# Mutating a nanobody against LSm8

The target is U6 snRNA-associated Sm-like protein LSm8 from leotiomyceta.

Target sequence: MSFIPVKEYLNSVVRVITIDGRTYQGVLTAIDNQTNLVLTSTEERTIQPAESDAENKLEPMGVFIIRGDLVLMCGLVDEEMDASIDWMKVKGGPIESTKHT

Starting nanobody, numbered sequentially rather than by an antibody scheme: QVQLVESGGGMVQPGGSLRLSCAASGFTFSDAIMSWVRRAPGKGPEWVSTILQNSDFTYYADSVKGRFTISRDNAKNTLYLQMNSLKPEDTALYYCARNAPEARIEDGYDYWGQGTQVTVSS

Folding the sequences together gives this model.
Amino acid sequence: MSFIPVKEYLNSVVRVITIDGRTYQGVLTAIDNQTNLVLTSTEERTIQPAESDAENKLEPMGVFIIRGDLVLMCGLVDEEMDASIDWMKVKGGPIESTKHT
Amino acid sequence: QVQLVESGGGMVQPGGSLRLSCAASGFTFSDAIMSWVRRAPGKGPEWVSTILQNSDFTYYADSVKGRFTISRDNAKNTLYLQMNSLKPEDTALYYCARNAPEARIEDGYDYWGQGTQVTVSS
């Protein structure tokens, strides 16, 4: 499996997973050589594990900066698949609707 | 201790130019993402521009794009904002700010300077 260089995702909807386990989805508006990211129309997604009674949370963040050393993964979002999922009800991992190479 | 000290503000006529400076100390400046933020009278903070650790990667609010240029000199621990074609709506207190590493651009700063006043009027 290989990944497209993240700079080719510019102006596309991406999902970012940080090393502390947070998940953000938004339009990748800027990126540098060190994978520092600027996202717009950003949503933080808190997806609960399957055994949890807690509700998922989708929080709008607006324009959001993520320093490159905190980025674990960045993947292109399959927008049609993403729109078909009820993210308030899903349990488990945050990666399901990203495109792979 | 982190210190950010802005300077270069002043009174200028519409269409004029100013260059703001921000002297940074108490942290490794070259590792920080830095921003300019402004506050007009009676308004909340408005993000103006952000520069990543690499000077080639800059981002601007739509209201200032094409008129303002953010830059940095990591050897001098200094952040700059060149403001051209100034308009009365640019009147504000301008702050140098250090971005938190994972945060909203409009309120995710962990340190602020005291601000420098820019007034654009006839």
């Amino acid at each position: 499996m290989s990944f497209i260089p993240v700079k080719e995702y510019l102006n596309s909807v991406v999902r970012v997973i940080t090393i502390d386990g947070r998940t953000y989805q938004g339009v990748l508006t800027a990126i540098d050589n060190q994978t520092n990211l600027v996202l717009t129309s950003t949503e933080e997604r808190t997806i609960q594990p399957a055994e949890s009674d807690a509700e998922n949370k989708l929080e709008p963040m607006g324009v959001f900066i993520i320093r490159g050393d905190l980025v674990l993964m960045c993947g292109l979002v399959d927008e049609e698949m993403d729109a078909s999922i009820d993210w308030m009800k899903v349990k488990g991992g945050p990666i399901e609707s990203t495109k792979h190479t | 201790q982190v210190q950010l000290v802005e300077s270069g503000g002043g009174m200028v006529q519409p269409g004029g130019s100013l260059r703001l400076s921000c002297a940074a100390s108490g942290f490794t400046f070259s590792d920080a993402i830095m921003s300019w933020v402004r506050r007009a009278p009676g308004k909340g903070p408005e993000w103006v521009s952000t520069i990543l650790q690499n000077s080639d990667f800059t981002y601007y609010a739509d209201s200032v794009k094409g008129r303002f240029t953010i830059s940095r000199d990591n050897a001098k621990n200094t952040l700059y904002l060149q403001m051209n074609s100034l308009k009365p709506e640019d009147t504000a207190l301008y702050y140098c700010a250090r971005n938190a590493p994972e945060a909203r651009i409009e309120d995710g700063y962990d340190y602020w300077g005291q601000g420098t006043q820019v007034t654009v009027s006839s």

All structures and outcomes here are model predictions, so experiments could tell a different story.

## L52→Y/R104→V

What happens with tyrosine at position 52 in the binder's CDR2 and valine at 104 in its CDR3?

Result: Computed binding drops sharply. In the starting design, L52 rests against target D32, and R104 lies on target M61 and F64. The variant cannot be placed reliably, so the cause is unclear. The starting design remains the baseline.

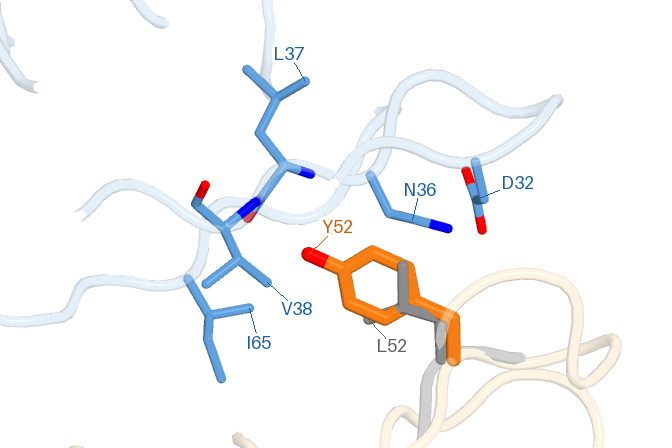
L52→Y is laid onto the earlier pose near target D32, N36 and V38, with the old side chain gray, the new one orange and target residues blue. The close-ups each come from a single predicted structure, whose polar contacts are dashed; the description keeps to bonds found in a majority of the models.

## I33→F/A103→S

How does a ring in CDR1 fare alongside a serine in CDR3?

Result: The modelled interaction gets stronger. I33 touches only target I65, whereas F33 also reaches N36, I66 and R67. S103 keeps alanine's backbone hydrogen bond to target I65, and binder Q53 gains contact with target R67. The ring's broader coverage is a plausible explanation, though serine may contribute. Both mutations enter the baseline.

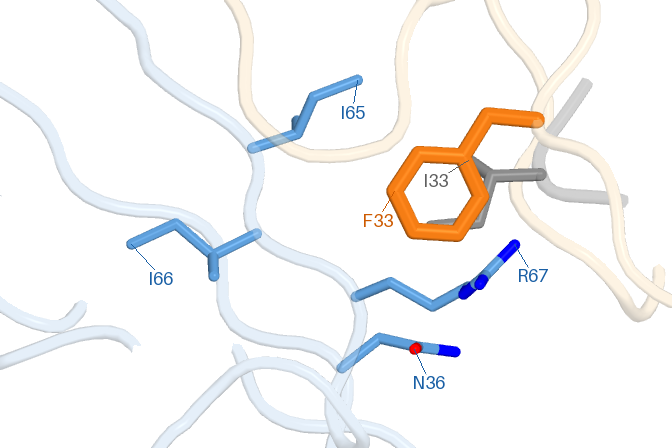
I33→F is shown with target N36, I65, I66 and R67.

## F33→Y/R104→M

What if that ring gains a hydroxyl while R104 becomes methionine?

Result: The calculation strongly disfavors the pair, and the baseline stands. There, F33 covers the patch around target I65, while R104 contacts target M61 and F64 and hydrogen-bonds to the M61 backbone. Methionine's side chain cannot donate that bond, but without a trustworthy pose for the variant, this explanation is tentative.

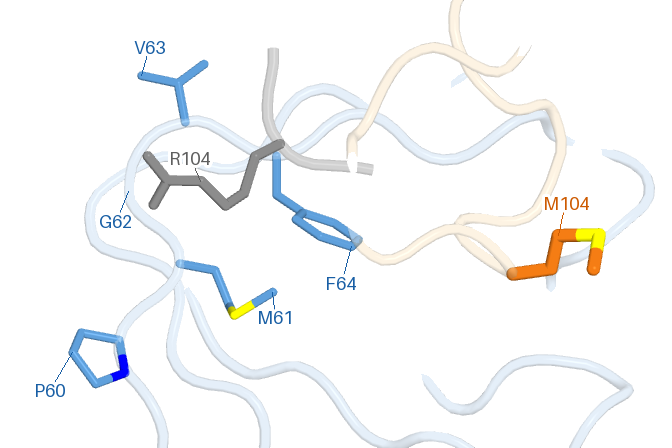
R104→M is overlaid on the earlier pose beside target M61, V63 and F64.

## L52→R/E102→W

How does the target respond to larger side chains at binder positions 52 and 102?

Result: Computed binding goes down, so neither is kept. L52 only grazes the target, while R52 hydrogen-bonds to the backbone of target I31 and N36. W102 reaches target I66 and L70 but gives up glutamate's salt bridge to R22 and hydrogen bond to Y24. Contacts also rearrange at binder F33, Q53 and F57, suggesting that the added bulk disturbs the fit.

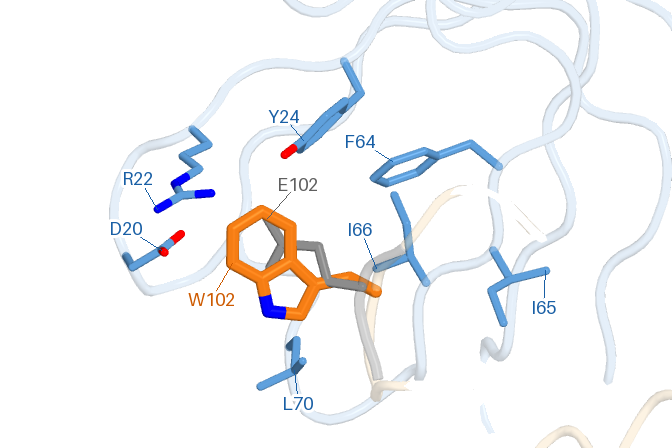
E102→W appears among target R22, Y24, F64, I66 and L70.

## F57→L/Y59→L

What comes of replacing two CDR2 aromatics with leucine?

Result: This variant is favored by the calculation and becomes the baseline. L57 still meets target A30 and D32 but no longer I31, and L59 sits on target V38 as tyrosine does. Binder I105 loses contact with target I65. Compact hydrophobic side chains may suit this surface, although the contacts alone do not explain the gain.

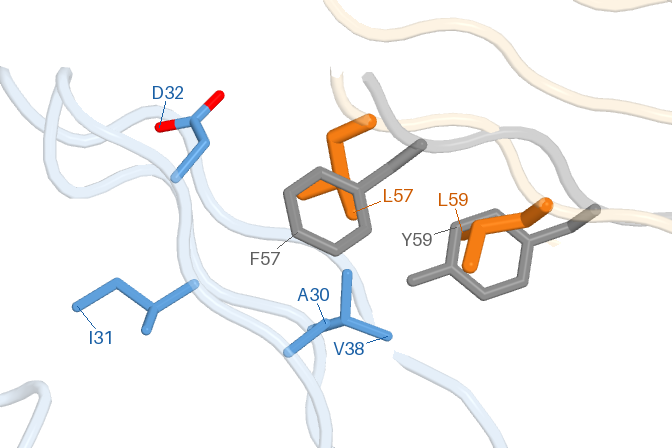
F57→L/Y59→L is shown against target A30, I31, D32 and V38.

## N54→D/I105→R

What do a negative charge in CDR2 and a positive one in CDR3 do?

Result: The modelled interaction becomes much weaker, and both are dropped. In the baseline, N54 brushes target Q34, while I105 lies against target V63 and pairs with its backbone. Arginine may be a poor partner for that nonpolar strand residue, but no dependable pose emerges to check this.

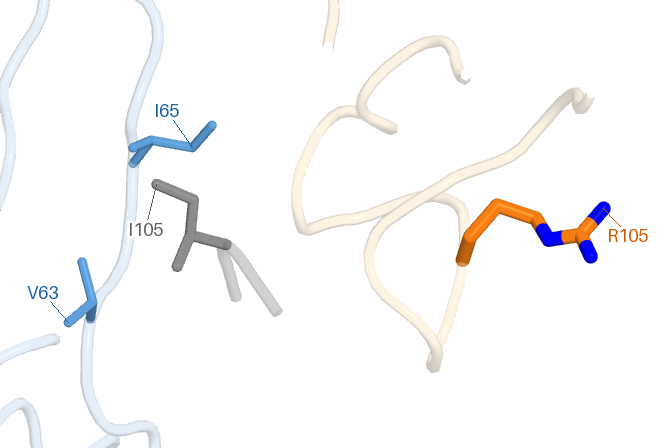
I105→R is placed on the earlier pose next to target V63 and I65.

## R104→Y/I105→F

How do neighboring aromatics fare in CDR3?

Result: Computed binding falls steeply, leaving the baseline unchanged. Binder R104 and I105 follow the target along M61, V63 and F64. Two rigid rings might crowd this close backbone pairing, though the variant's placement is too uncertain to reveal its contacts.

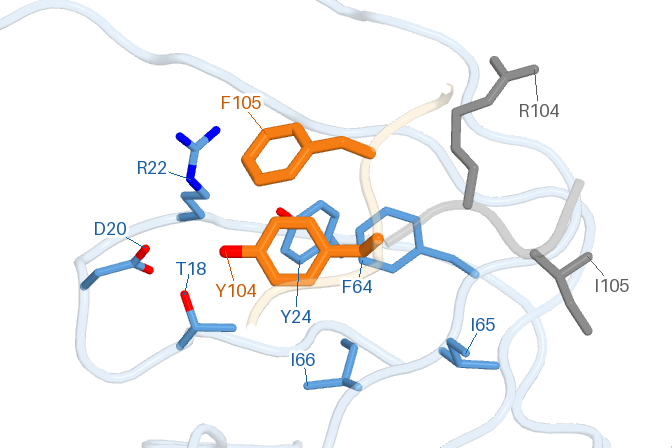
R104→Y/I105→F is superimposed on the earlier pose, with target Y24, F64, I65 and I66.

## L52→K/E102→L

What if position 52 gains a charge while 102 loses one?

Result: Computed binding stays about level, and the baseline is retained. L52 touches target N36, and K52 extends this to A30, I31 and a salt bridge with D32. L102 gives up glutamate's polar bonds to target R22 and Y24, but reaches I66 and removes a negative charge near D20. Gains and losses may cancel.

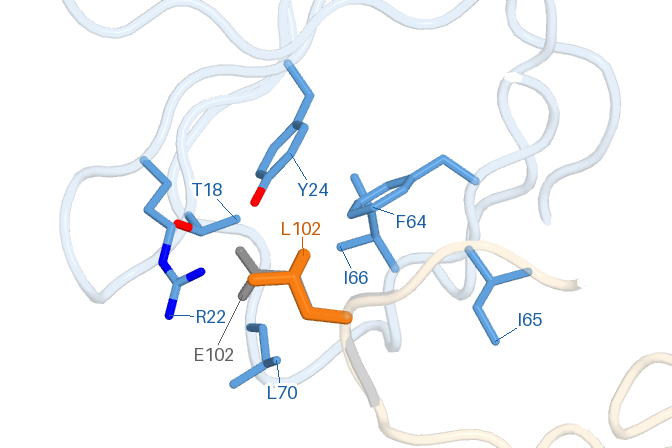
E102→L is drawn with target T18, R22, Y24, F64 and I66.

## F33→Y/Q53→S

How does tyrosine at 33 behave with a shorter side chain at 53 in CDR2?

Result: The calculation disfavors this variant, so it is set aside. Y33 adds a hydrogen bond to target N36 but loses I66, while S53 bonds to target Q34 in place of glutamine's partner, N36. Either exchange could be costly. Since Y33 permits a pose here, R104→M becomes the likelier reason the earlier tyrosine variant lacks one.

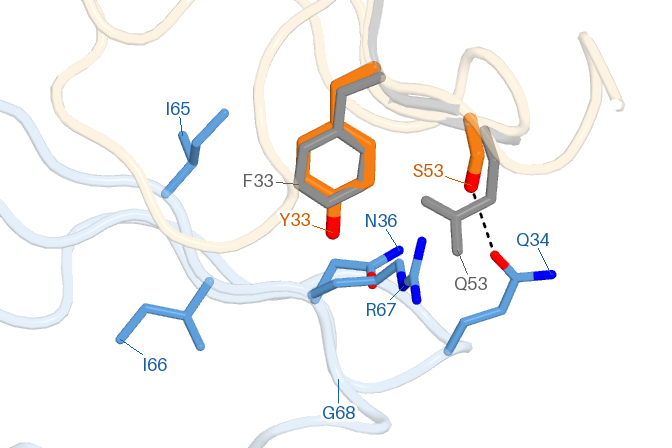
F33→Y/Q53→S is shown near target Q34, N36, I65 and R67.

## F33→L/P101→D

What follows from leucine at 33 and aspartate at 101 in CDR3?

Result: The modelled interaction weakens greatly, and neither mutation is kept. L33 only skims target I65. D101 has no stable contact, whereas proline rests on target R67 and L70 and bonds to the R67 backbone. The binder shifts, and a new salt bridge from its E102 to target R67 apparently cannot make up for the losses.

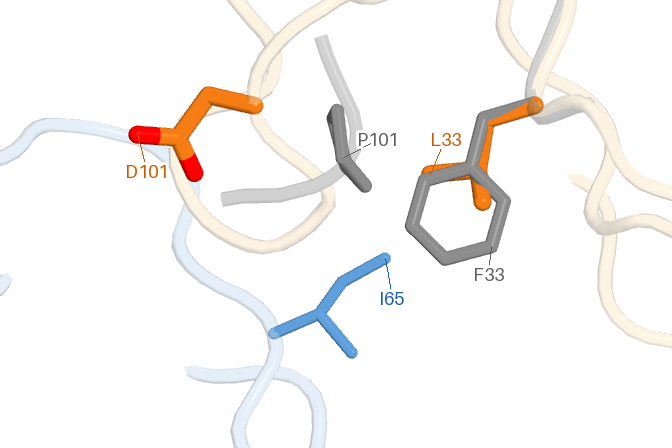
F33→L/P101→D is shown by target I65, with the old binder laid onto the new pose.

## N99→Q/E102→I

What is the effect of glutamine at 99 and isoleucine at 102, both in CDR3?

Result: Computed binding goes up, making this the baseline. I102 keeps contact with target T18, Y24 and F64 and adds I66 and L70. Filling this largely hydrophobic patch and removing a like charge near target D20 may outweigh glutamate's lost polar bonds. However, Q99 also lets go of target I65, which binder I105 regains, so the credit cannot be assigned. Elsewhere, binder D31 and D56 gain hydrogen bonds to target R67 and N33, respectively.

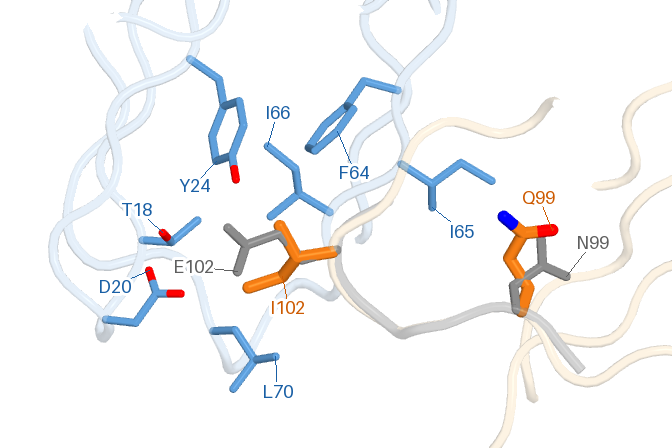
N99→Q/E102→I appears with target T18, Y24, F64, I65, I66 and L70.

## F33→I/S103→A

What happens when positions 33 and 103 return to their starting residues?

Result: The reversal is heavily disfavored by the calculation, and the baseline holds. I33 retains target I65 but cannot match the ring's reach to N36 and R67, and binder Q53 loses target Q34. A103 preserves the backbone bond to target I65. The contacts point toward the missing ring, although the two positions again change together.

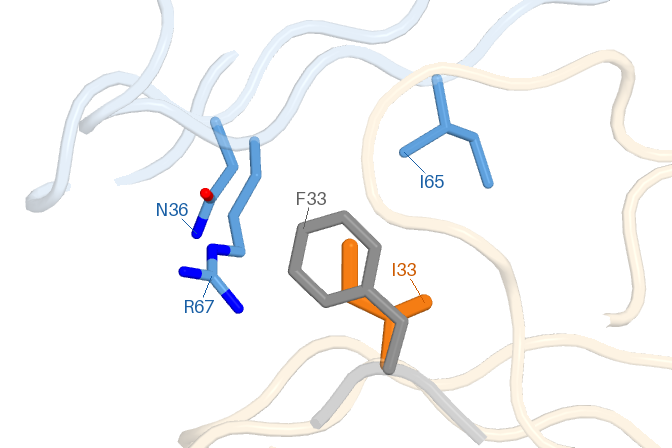
F33→I is shown beside target N36, I65 and R67.

## S103→F/I105→L

How do phenylalanine at 103 and leucine at 105 fare?

Result: Computed binding is far lower, so both are discarded. The backbone bonds to target I65 and V63 survive, L105 touches the same residues as isoleucine, and F103 adds packing against target I65. Binder L59 loses target V38, but these modest differences do not readily explain so large a drop.

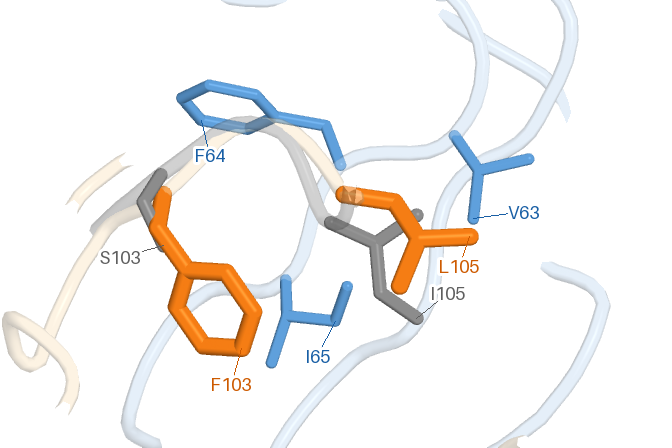
S103→F/I105→L is drawn along target V63, F64 and I65.

## N54→S/P101→N

What changes with serine at 54 and asparagine at 101?

Result: The modelled interaction is about as strong as before, and the baseline stays. S54 loses the hydrogen bond to target Q34. N101 preserves proline's contacts with target R67 and L70 and adds a hydrogen bond to R67, which also forms a salt bridge with binder D31. Proline therefore seems replaceable when its contacts are maintained.

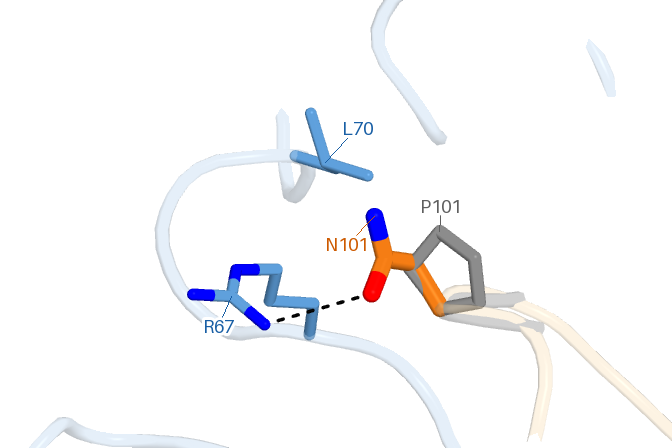
P101→N is shown with target R67 and L70.

## F33→I/L57→F

What if the binder gives up a ring at 33 and takes one at 57?

Result: The modelled interaction gets weaker, and the pair is not adopted. I33 again touches only target I65, while F57 keeps target A30 and trades D32 for V38. Binder D31 also loses its bond to target R67. The pattern fits a preference for F33, though F57 may share the cost.

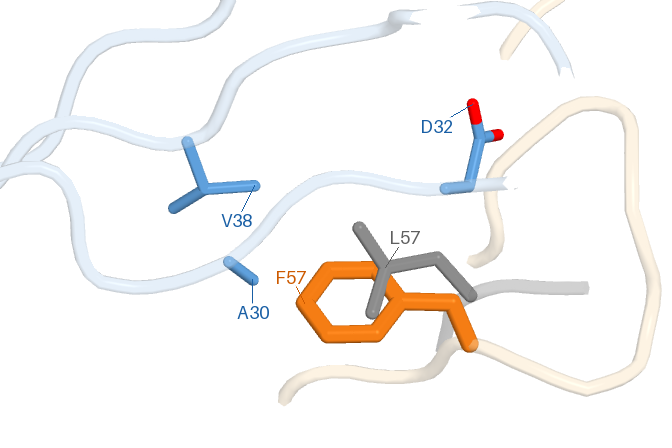
L57→F appears beside target A30, D32 and V38.

## L59→Y/I102→M

How does restoring Y59 combine with methionine at 102?

Result: Computed binding declines, so the baseline is unchanged. Y59 still meets target V38, while M102 picks up target R22 and loses L70. Binder D56 and I105 lose their respective hydrogen bond to target N33 and contact with I65. Branched isoleucine may fit better than flexible methionine, but tyrosine's effect cannot be separated out.

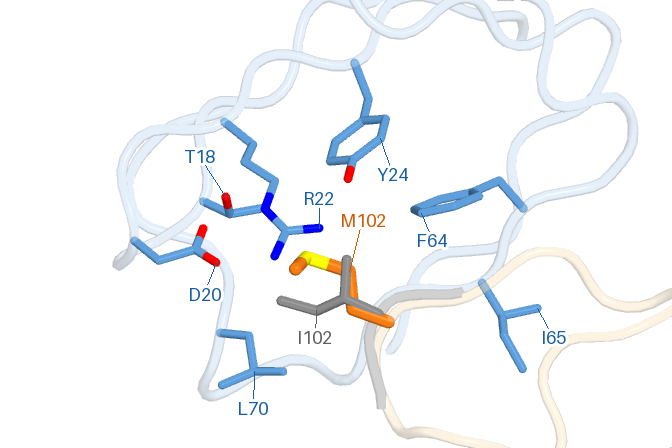
I102→M is shown among target T18, R22, Y24, F64 and L70.

## L52→H/D56→S

What do histidine at 52 and serine at 56 do for CDR2?

Result: The calculation disfavors them by a wide margin, and neither is kept. H52 hydrogen-bonds to target D32 but loses leucine's contact with I65. S56 removes a like charge near target D32, yet forfeits the bond to N33, and binder Q53 loses target Q34. The polar network on this target loop may matter more than relieving the repulsion.

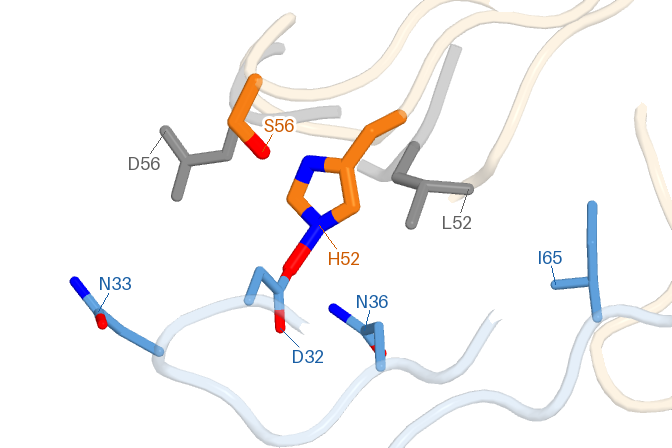
L52→H/D56→S is drawn with target D32, N33, N36 and I65.

## The final design: I33→F/F57→L/Y59→L/N99→Q/E102→I/A103→S

The best design is the baseline reached with N99→Q/E102→I. Its computed binding is far stronger than the starting nanobody's, and its interface is predicted with confidence.

Final sequence: QVQLVESGGGMVQPGGSLRLSCAASGFTFSDAFMSWVRRAPGKGPEWVSTILQNSDLTLYADSVKGRFTISRDNAKNTLYLQMNSLKPEDTALYYCARQAPISRIEDGYDYWGQGTQVTVSS

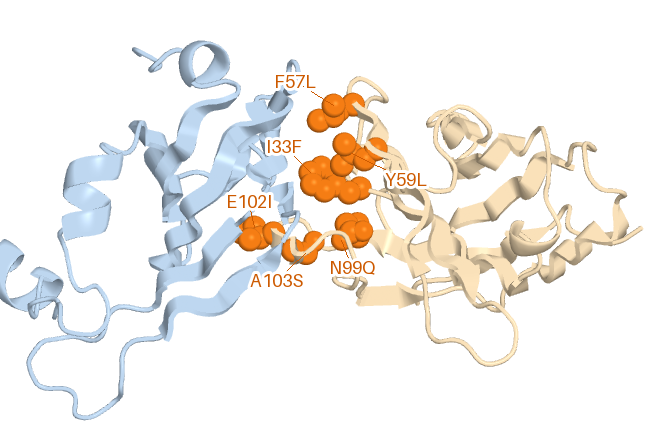
The whole final complex shows the target in pale blue and the binder in pale orange, with side chains that differ from the start as orange spheres.

## What LSm8 wants from a binder

The predictions favor a CDR3 that pairs backbone to backbone with the target, binder P101, S103 and I105 meeting target R67, I65 and V63. Along this stretch, they favor isoleucine at 102 for the patch around target Y24, F64, I66 and L70, with binder R104 lying across target M61 and F64. Position 101 appears to accept asparagine too.

Outside CDR3, the preferred binder has phenylalanine at 33 spanning target N36, I65 and R67, and leucines at 52, 57 and 59. Its polar Q53, N54 and D56 supply hydrogen bonds around target N33, Q34 and N36.

The calculations disfavor variants that replace F33, R104 or I105, or that put tryptophan at 102, phenylalanine at 103 or aspartate at 101. Because every mutation comes with a partner, these position-by-position preferences remain inferences. Together they suggest preserving the backbone pairing and fitting side chains closely around it, since extra contacts alone do not ensure stronger predicted binding.